# Ranking minibinder variants against a NUDIX domain protein

The target is a NUDIX domain protein from Alphaproteobacteria.

Target sequence: MSLARSIMAHDVSWLQGLSGLFVKPARLQIAALCVRPGEVETEVLLVSTRDTGRMILPKGWPEKNKKAYETAVIEAYEEAGVVGRSDPRAMGSFRAFKGLASGLKIRTKVLVFKLQFEKQLNKFPEVGQRKCVWAPVSEAIEMADETGLKRFLRRHRAEIG

Starting binder: MTEDEALIRAENAMNEARGTTDPEGRKALTKIAKDAYEMLVKKFGSQDPTLDKYVDDFLAEYQ

Backbone model:
Amino acid sequence: MSLARSIMAHDVSWLQGLSGLFVKPARLQIAALCVRPGEVETEVLLVSTRDTGRMILPKGWPEKNKKAYETAVIEAYEEAGVVGRSDPRAMGSFRAFKGLASGLKIRTKVLVFKLQFEKQLNKFPEVGQRKCVWAPVSEAIEMADETGLKRFLRRHRAEIG
Amino acid sequence: MTEDEALIRAENAMNEARGTTDPEGRKALTKIAKDAYEMLVKKFGSQDPTLDKYVDDFLAEYQ
């Protein structure tokens, strides 16, 4: 149990939360919404998951004492070779699921940072491991394989560009 | 304030605190982060071990 949570909720039994049927914890993830100008509308980057080919945002786990937007920048580079400048302020979040190696699924809360595209490298850590697709926002909504991501893109469409 | 807004406030305050060298400013931003995280836990019932650890690590360094 985290120290911060213990300090703030000292009077509330954690056993009540754990004994509550159907209460499932979420896990924070950090994602990059990479954007670039398109002919008709702003384009965004989707990447495939390596296992099932589902189209999602580049994302990963938060890292100790690293600013979350730095994680977003790192994930965009590692997964898609994208170099760009992140907004240091998060634009929003959405809920999704992630499969574990055990075969279980966990709930995730994906915190999204907008990243302005500058260039895409041909050599990067996961080259060849994922499909990387730039699509107009309207097409990206249809391509996205997470219901939460689809709603997020619709909700934030004006902010995306 | 919604749950998403509280999460974003907590993260933004932690991010700004990491970039602030002024001790009083850092202390103020740390309090903003703690208050927003408290709202996530107490008002919205957040149960997120990954977020909890992230906040714990931050407070261990910046408190």
């Amino acid at each position: 149990m985290s120290l911060a949570r213990s300090i703030m909720a000292h009077d509330v039994s954690w056993l009540q939360g754990l004994s509550g049927l159907f209460v499932k914890p979420a896990r924070l993830q950090i994602a990059a919404l990479c954007v670039r100008p398109g002919e008709v509308e702003t384009e965004v980057l989707l990447v495939s998951t390596r296992d099932t080919g589902r189209m999602i945002l580049p994302k990963g786990w938060p890292e100790k004492n690293k600013k979350a937007y730095e994680t977003a920048v790192i994930e965009a580079y590692e997964e898609a070779g994208v170099v760009g400048r992140s907004d240091p302020r998060a634009m929003g979040s959405f809920r999704a699921f992630k499969g574990l190696a055990s075969g279980l699924k966990i709930r995730t809360k994906v915190l999204v940072f907008k990243l302005q595209f500058e260039k895409q490298l041909n050599k990067f850590p996961e080259v060849g491991q994922r499909k990387c697709v730039w699509a107009p926002v309207s097409e990206a909504i249809e391509m996205a394989d997470e219901t939460g991501l689809k709603r997020f893109l619709r909700r934030h469409r004006a902010e995306i560009g | 304030m919604t749950e998403d807004e509280a999460l974003i406030r907590a993260e933004n305050a932690m991010n700004e605190a990491r970039g602030t060298t002024d001790p009083e400013g850092r202390k103020a931003l740390t309090k903003i982060a703690k208050d927003a995280y408290e709202m996530l836990v107490k008002k919205f019932g957040s149960q997120d071990p990954t977020l909890d650890k992230y906040v714990d690590d931050f407070l261990a360094e910046y408190q």

All structures and binding outcomes here are computed predictions, with no affinity measurements behind them.

## 1. p.Leu51Met and p.Asp56Ile

Together, p.Leu51Met and p.Asp56Ile are expected to hurt badly, so the starting binder remains the parent. In its third helix, Leu51 rests against target Leu28, while Asp56 touches target Ser2 and hydrogen-bonds to the backbone of target Leu3. An isoleucine side chain cannot make that bond, but the variant has no reliable binding pose, and either mutation could be responsible.

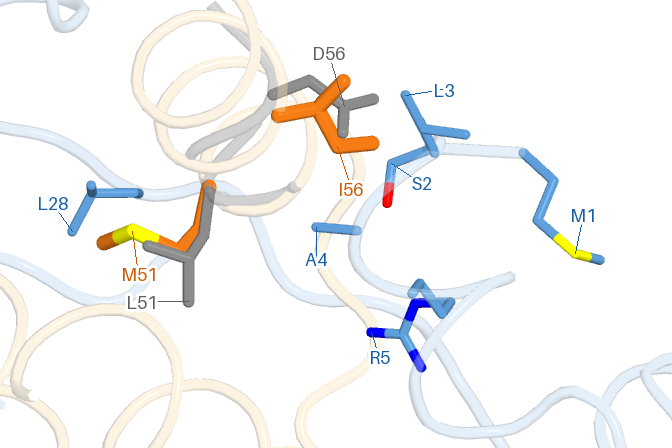
p.Leu51Met and p.Asp56Ile laid onto the parent's pose, with old side chains gray, new ones orange, and target residues, including Ser2, Leu3 and Leu28, blue. Each close-up shows one of several predicted models, with close polar atoms joined by dashes; a bond that most other predictions lack is treated as absent in the text.

## 2. p.Gly19Asp

The p.Gly19Asp variant is far superior by the score and becomes the parent. Gly19, in the binder's first helix, only grazes target Lys67, whereas aspartate forms a salt bridge with it. This charge pairing probably explains the gain, even though binder Asn12 loses its contacts with target Arg89 and Ala90, and binder Asn15 its hydrogen bond to target Pro88.

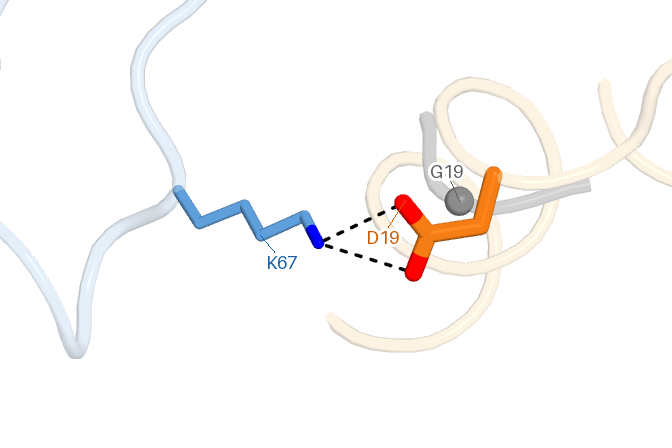
p.Gly19Asp beside target Lys67.

## 3. p.Asp4Glu and p.Ser46Tyr

Combining p.Asp4Glu with p.Ser46Tyr is expected to reduce affinity sharply, and the parent stands. Binder Asp4, in the first helix, hydrogen-bonds to the side chain and backbone of target Ser93, and binder Ser46, in a loop, just brushes target Gln16. Both replacements are larger, but without a dependable pose the contacts cannot explain the drop.

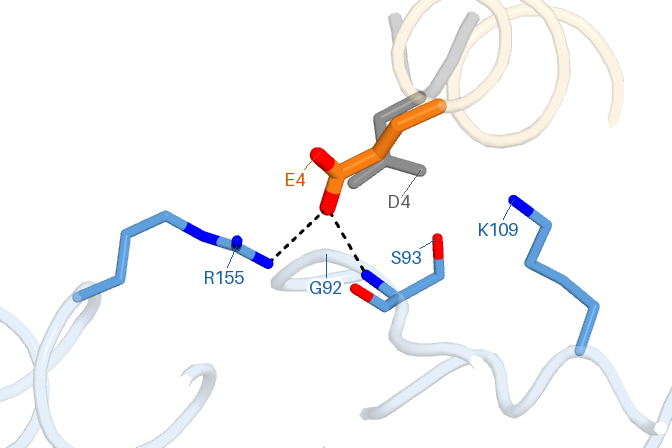
p.Asp4Glu with target Gly92, Ser93, Lys109 and Arg155.

## 4. p.Asp4Glu and p.Glu11Val

Pairing p.Asp4Glu with p.Glu11Val is expected to help, and both are carried forward. The longer binder Glu4 keeps the bonds to target Ser93 and adds a salt bridge to target Arg155. Along the same helix, Val11 trades glutamate's contacts with target Ala68 and Phe113 for a nonpolar contact with target Leu111. Binder Asn12 regains its partners, and binder Asn15 bonds to the backbone of target Ala68. Removing a charge from a hydrophobic patch may help, though valine is not tested alone.

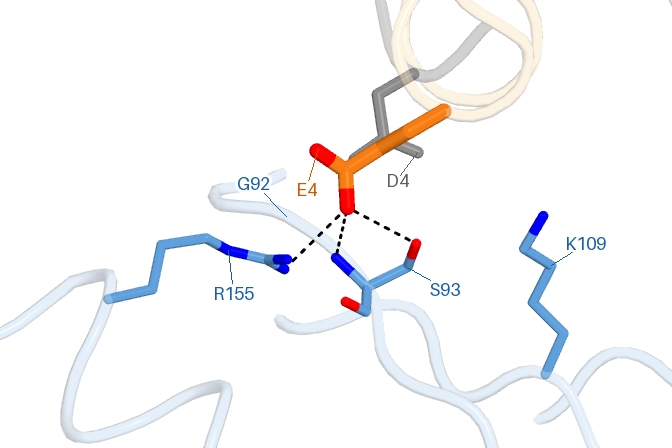
p.Asp4Glu near target Ser93, Lys109 and Arg155.

## 5. p.Lys34Trp and p.Lys53His

With p.Lys34Trp and p.Lys53His, the design is far inferior by the score, and neither is kept. The lysines, in the binder's second and third helices, have no persistent target contact. Nor does His53, while Trp34 gains one with target Met8. These contacts leave the loss unexplained.

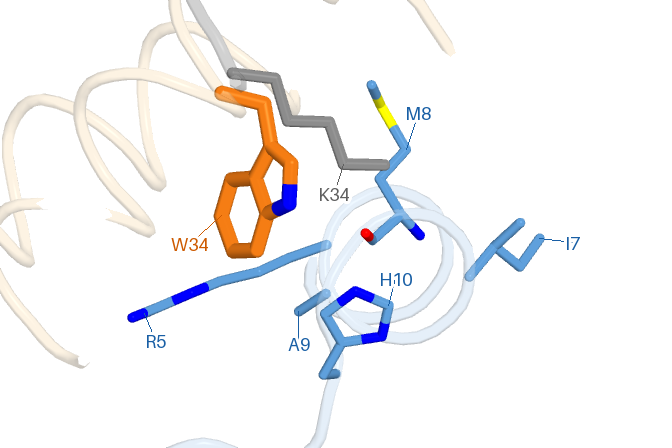
p.Lys34Trp with target Arg5, Ile7, Met8 and His10.

## 6. p.Arg18Tyr and p.Thr50Leu

The variant carrying p.Arg18Tyr and p.Thr50Leu is expected to be a much weaker binder and is dropped. In the parent, Arg18 of the first helix lies against target Asn65 and Lys67, and Thr50 of the third nestles among target Arg27, Leu28 and Pro62. Leucine might crowd that site, or the rigid tyrosine might fit poorly, but the variant's placement is too uncertain to tell.

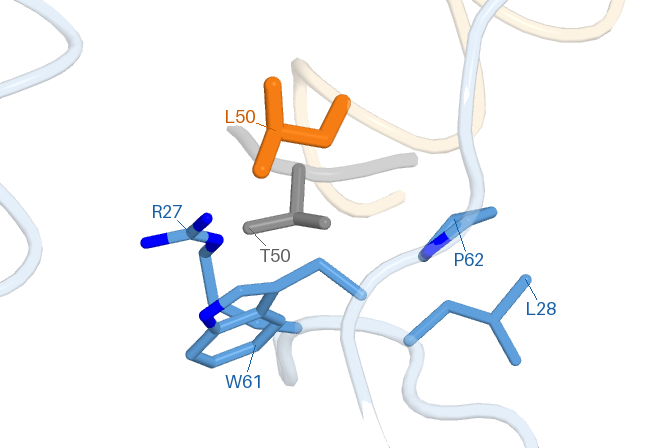
p.Thr50Leu among target Arg27, Leu28, Trp61 and Pro62.

## 7. p.Arg18Met and p.Ser46Tyr

Introducing p.Arg18Met and p.Ser46Tyr is expected to enhance affinity, making this the new parent. Binder Met18 lies along target Asn65, Lys66 and Lys67, plausibly suiting the lysines better than a positive arginine does. Binder Tyr46 reaches target Ala26 and Lys109, where serine had no steady partner. Binder Pro49 also gains target Pro25, and binder Phe58 and Glu61 gain target Asn65. The credit cannot be divided, but comparison with trial 3 suggests that the effect of Tyr46 depends on its background.

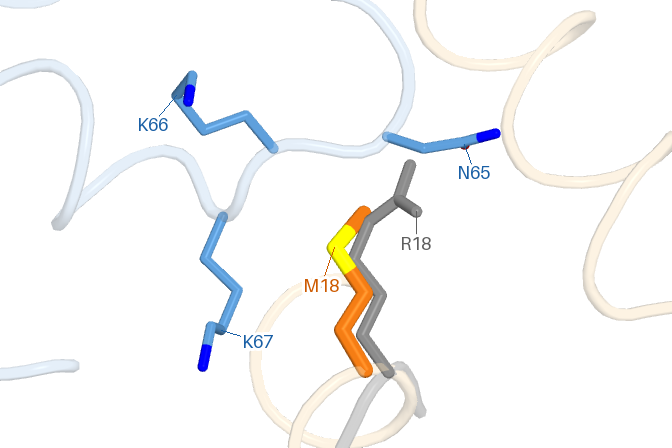
p.Arg18Met alongside target Asn65, Lys66 and Lys67.

## 8. p.Leu7Asp and p.Phe58Asn

The mutations p.Leu7Asp and p.Phe58Asn are expected to hurt greatly and are discarded. Binder Leu7, in the first helix, leans on target Lys109, and binder Phe58, in the third, bonds through its backbone to target Asn65. No convincing pose emerges for the variant. Making two hydrophobic residues small and polar may undermine packing at the interface or within the binder.

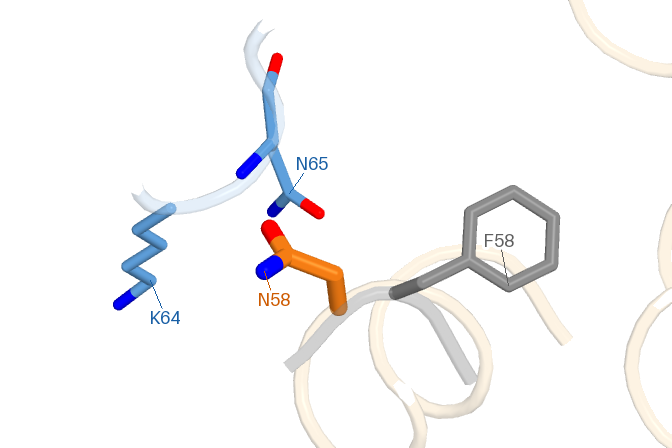
p.Phe58Asn laid onto the parent's pose, by target Lys64 and Asn65.

## 9. p.Glu4Gly and p.Asn12Asp

By the score, p.Glu4Gly with p.Asn12Asp is far inferior to the parent, which stays. Binder Glu4 hydrogen-bonds to target Ser93, while binder Asn12 touches target Arg89 and bonds to the backbone of target Ala90. The variant cannot be placed reliably. Glycine removes a side chain and tends to loosen helices, and aspartate lacks asparagine's hydrogen-bond donor, so either could contribute.

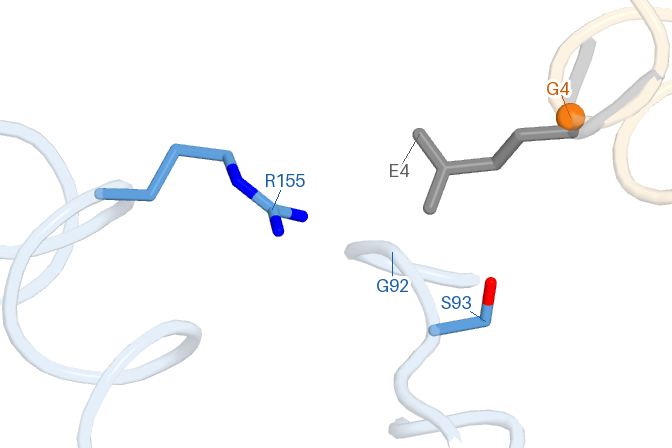
p.Glu4Gly overlaid on the parent's pose, with target Gly92, Ser93 and Arg155.

## 10. p.Phe58Leu

On its own, p.Phe58Leu is expected to reduce affinity greatly and is not retained. The variant lacks a trustworthy pose, although the parent's only target contact here is a backbone bond to Asn65 that leucine could also make. The aromatic ring may instead support the binder's own fold, which would also fit the asparagine result in trial 8.

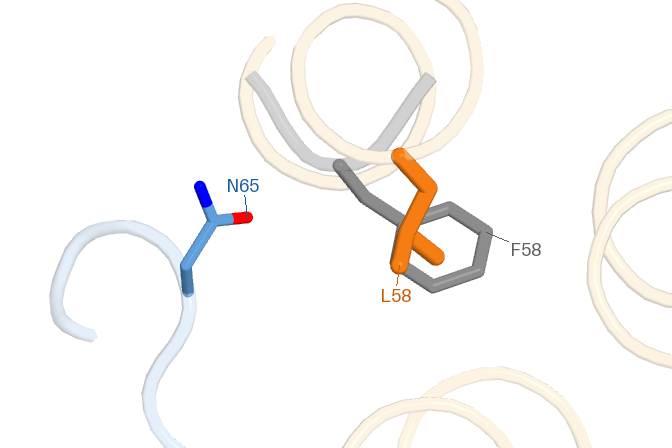
p.Phe58Leu placed on the parent's pose, next to target Asn65.

## 11. p.Glu3Tyr and p.Ile8Leu

A much weaker binder is expected from p.Glu3Tyr plus p.Ile8Leu, so the parent is unchanged. In its first helix, Glu3 forms salt bridges with target Arg95 and Lys109, and Ile8 sits on target Ala90. The variant docks differently, with Tyr3 at target Arg89 and Ala90, and Leu8 skimming the region around target Lys66. Losing the salt bridges may release the original pose, though the leucine could also matter.

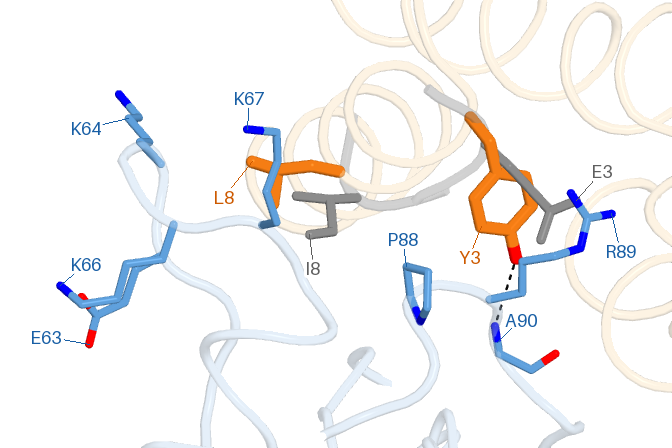
p.Glu3Tyr and p.Ile8Leu, with the old binder laid onto the new pose, near target Lys66, Lys67, Arg89 and Ala90.

## 12. p.Asn15Met and p.Leu51Phe

The combination of p.Asn15Met and p.Leu51Phe is far inferior by the score and is set aside. Binder Asn15 touches target Lys67 and Tyr69 and bonds to the target backbone at Ala68 and Pro88, while binder Leu51 meets target Leu28. Methionine would forfeit those bonds, and phenylalanine may be too bulky, but there is no credible pose to check either idea against.

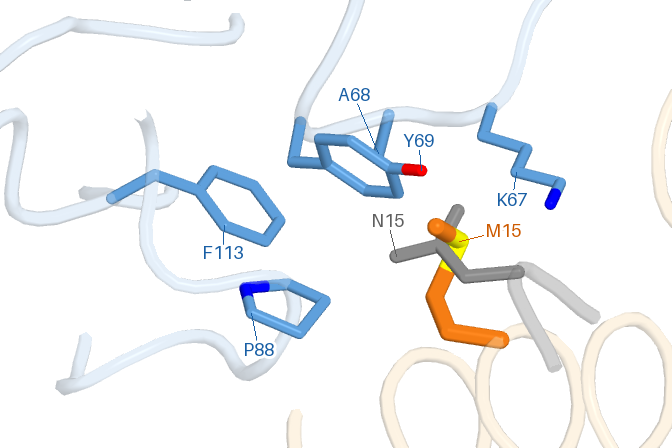
p.Asn15Met amid target Lys67, Ala68, Tyr69 and Pro88.

## 13. p.Glu4Asp and p.Thr50Val

Applying p.Glu4Asp and p.Thr50Val leaves the score about level, and the parent is kept. Binder Asp4 still bonds to target Ser93, though not to its backbone, and forms a salt bridge with target Lys109. Binder Val50 keeps threonine's neighbors and adds target Trp61. Valine resembles threonine in shape, so compact size may matter more here than the hydroxyl.

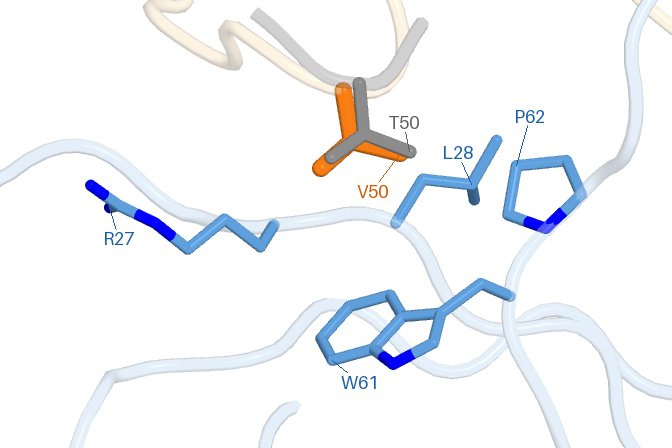
p.Thr50Val among target Arg27, Leu28, Trp61 and Pro62.

## 14. p.Glu16Leu and p.Gln47Arg

Together, p.Glu16Leu and p.Gln47Arg are expected to reduce affinity, and neither goes forward. Binder position 16 has no steady target contact with either side chain. In the binder's loop, Gln47 rests on target Pro25 and shares a backbone-to-backbone bond with target Ala26. Arg47 scarcely reaches either, and binder Tyr46 also loses target Ala26, suggesting that the loop sits less snugly.

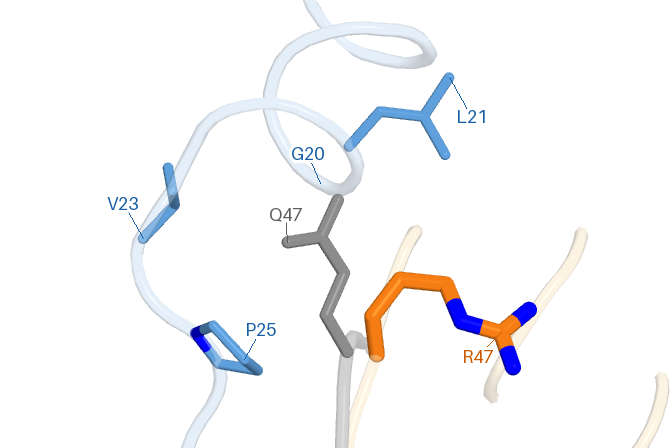
p.Gln47Arg with target Gly20, Leu21, Val23 and Pro25.

## 15. p.Asp57Glu and p.Glu61Tyr

The pair p.Asp57Glu and p.Glu61Tyr is expected to hurt severely, leaving the parent in place. In its third helix, Asp57 and Glu61 touch target Lys64 and Asn65, respectively. The variant adopts another pose, where Glu57 pairs with target Arg95 and Tyr61 lies along target Phe22 through Pro25. These new contacts apparently do not make up for the original arrangement.

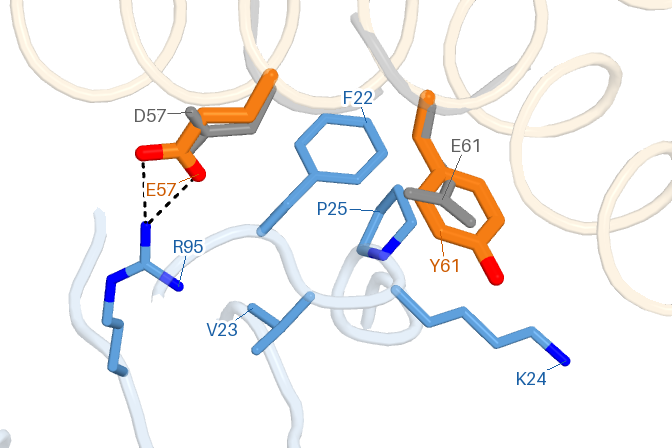
p.Asp57Glu and p.Glu61Tyr, with the old binder laid onto the new pose, near target Phe22 through Pro25 and Arg95.

## 16. p.Glu16Asp and p.Glu61Arg

Little change in affinity is expected from p.Glu16Asp with p.Glu61Arg, so neither is adopted. Binder Asp16 gains a salt bridge to target Arg89. Binder Arg61 touches target Asn65 as glutamate did, but binder Phe58 loses its bond to that residue. The gain and loss may cancel, or both may be minor.

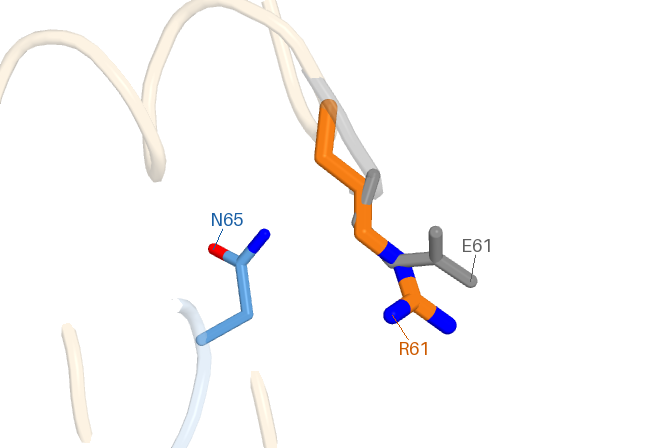
p.Glu61Arg beside target Asn65.

## 17. p.Met18Gln and p.Asp19Tyr

The design with p.Met18Gln and p.Asp19Tyr is far inferior by the score and is dropped. Of methionine's partners, binder Gln18 keeps only target Lys67. Binder Tyr19 touches target Lys67, Tyr69 and Pro88 and preserves aspartate's hydrogen bond to Tyr69, but loses the salt bridge to Lys67. Binder Asn15, Tyr46 and Tyr54 also shed contacts. A cost from the missing charge would agree with trial 2, though it is not isolated here.

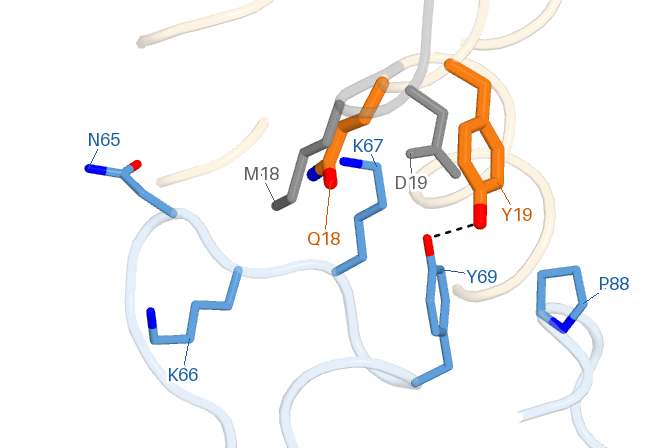
p.Met18Gln and p.Asp19Tyr with target Asn65, Lys66, Lys67, Tyr69 and Pro88.

## 18. p.Asn15Ser

By the score, p.Asn15Ser is roughly equivalent to the parent, which is retained. Binder Ser15 still touches target Lys67 and Tyr69 and bonds to the backbone of target Ala68. It loses the bond to target Pro88, which therefore seems dispensable.

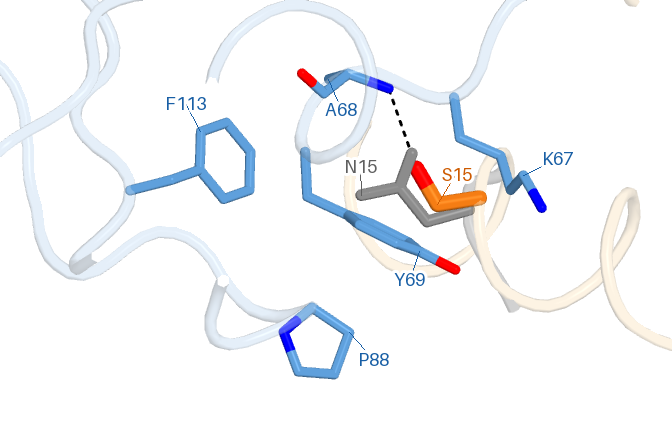
p.Asn15Ser amid target Lys67, Ala68, Tyr69 and Pro88.

## What the predictions favor

The best design is the trial 7 variant, which carries p.Asp4Glu, p.Glu11Val, p.Arg18Met, p.Gly19Asp and p.Ser46Tyr. It is far superior to the start by the score, and its interface is predicted with confidence.

Final binder: MTEEEALIRAVNAMNEAMDTTDPEGRKALTKIAKDAYEMLVKKFGYQDPTLDKYVDDFLAEYQ

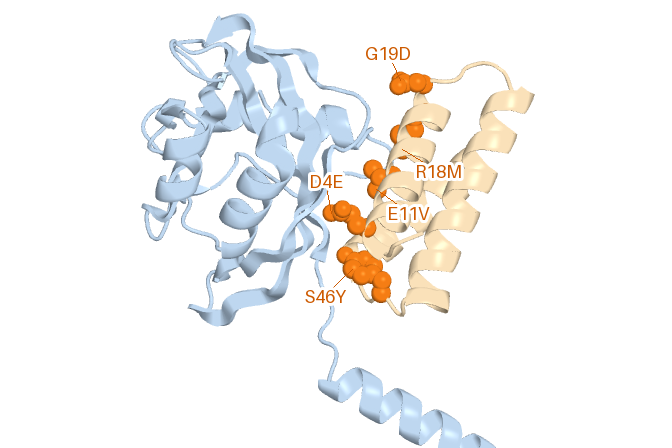
The final complex, with the target pale blue, the binder pale orange, and side chains that differ from the start as orange spheres.

On the binder's first helix, the predictions favor acidic residues facing the target's basic surface. Asp19, opposite target Lys67, has the clearest support. Binder Glu3 pairs with target Arg95 and Lys109, and either acid appears to serve at position 4, by target Ser93. Nonpolar Leu7, Ile8, Val11 and Met18 supply the helix's packing, while Asn12 and a small polar residue at 15 bond to the target backbone.

In the binder's loop and third helix, the favored arrangement has Tyr46, Gln47, Asp48 and Pro49 following target Pro25 through Leu28, with a compact threonine or valine at 50 and leucine at 51. Binder Tyr54, never varied, bonds to the target backbone at Lys66 and Ala68. Phenylalanine is preferred at binder position 58, where even leucine is predicted to be costly.

The predictions disfavor removing the acids at binder positions 3, 4 and 19, adding bulk at 15, 50 or 51, and placing arginine at 47. Those cautions come from paired mutations, so they are less certain than the preferences for Asp19 and Phe58.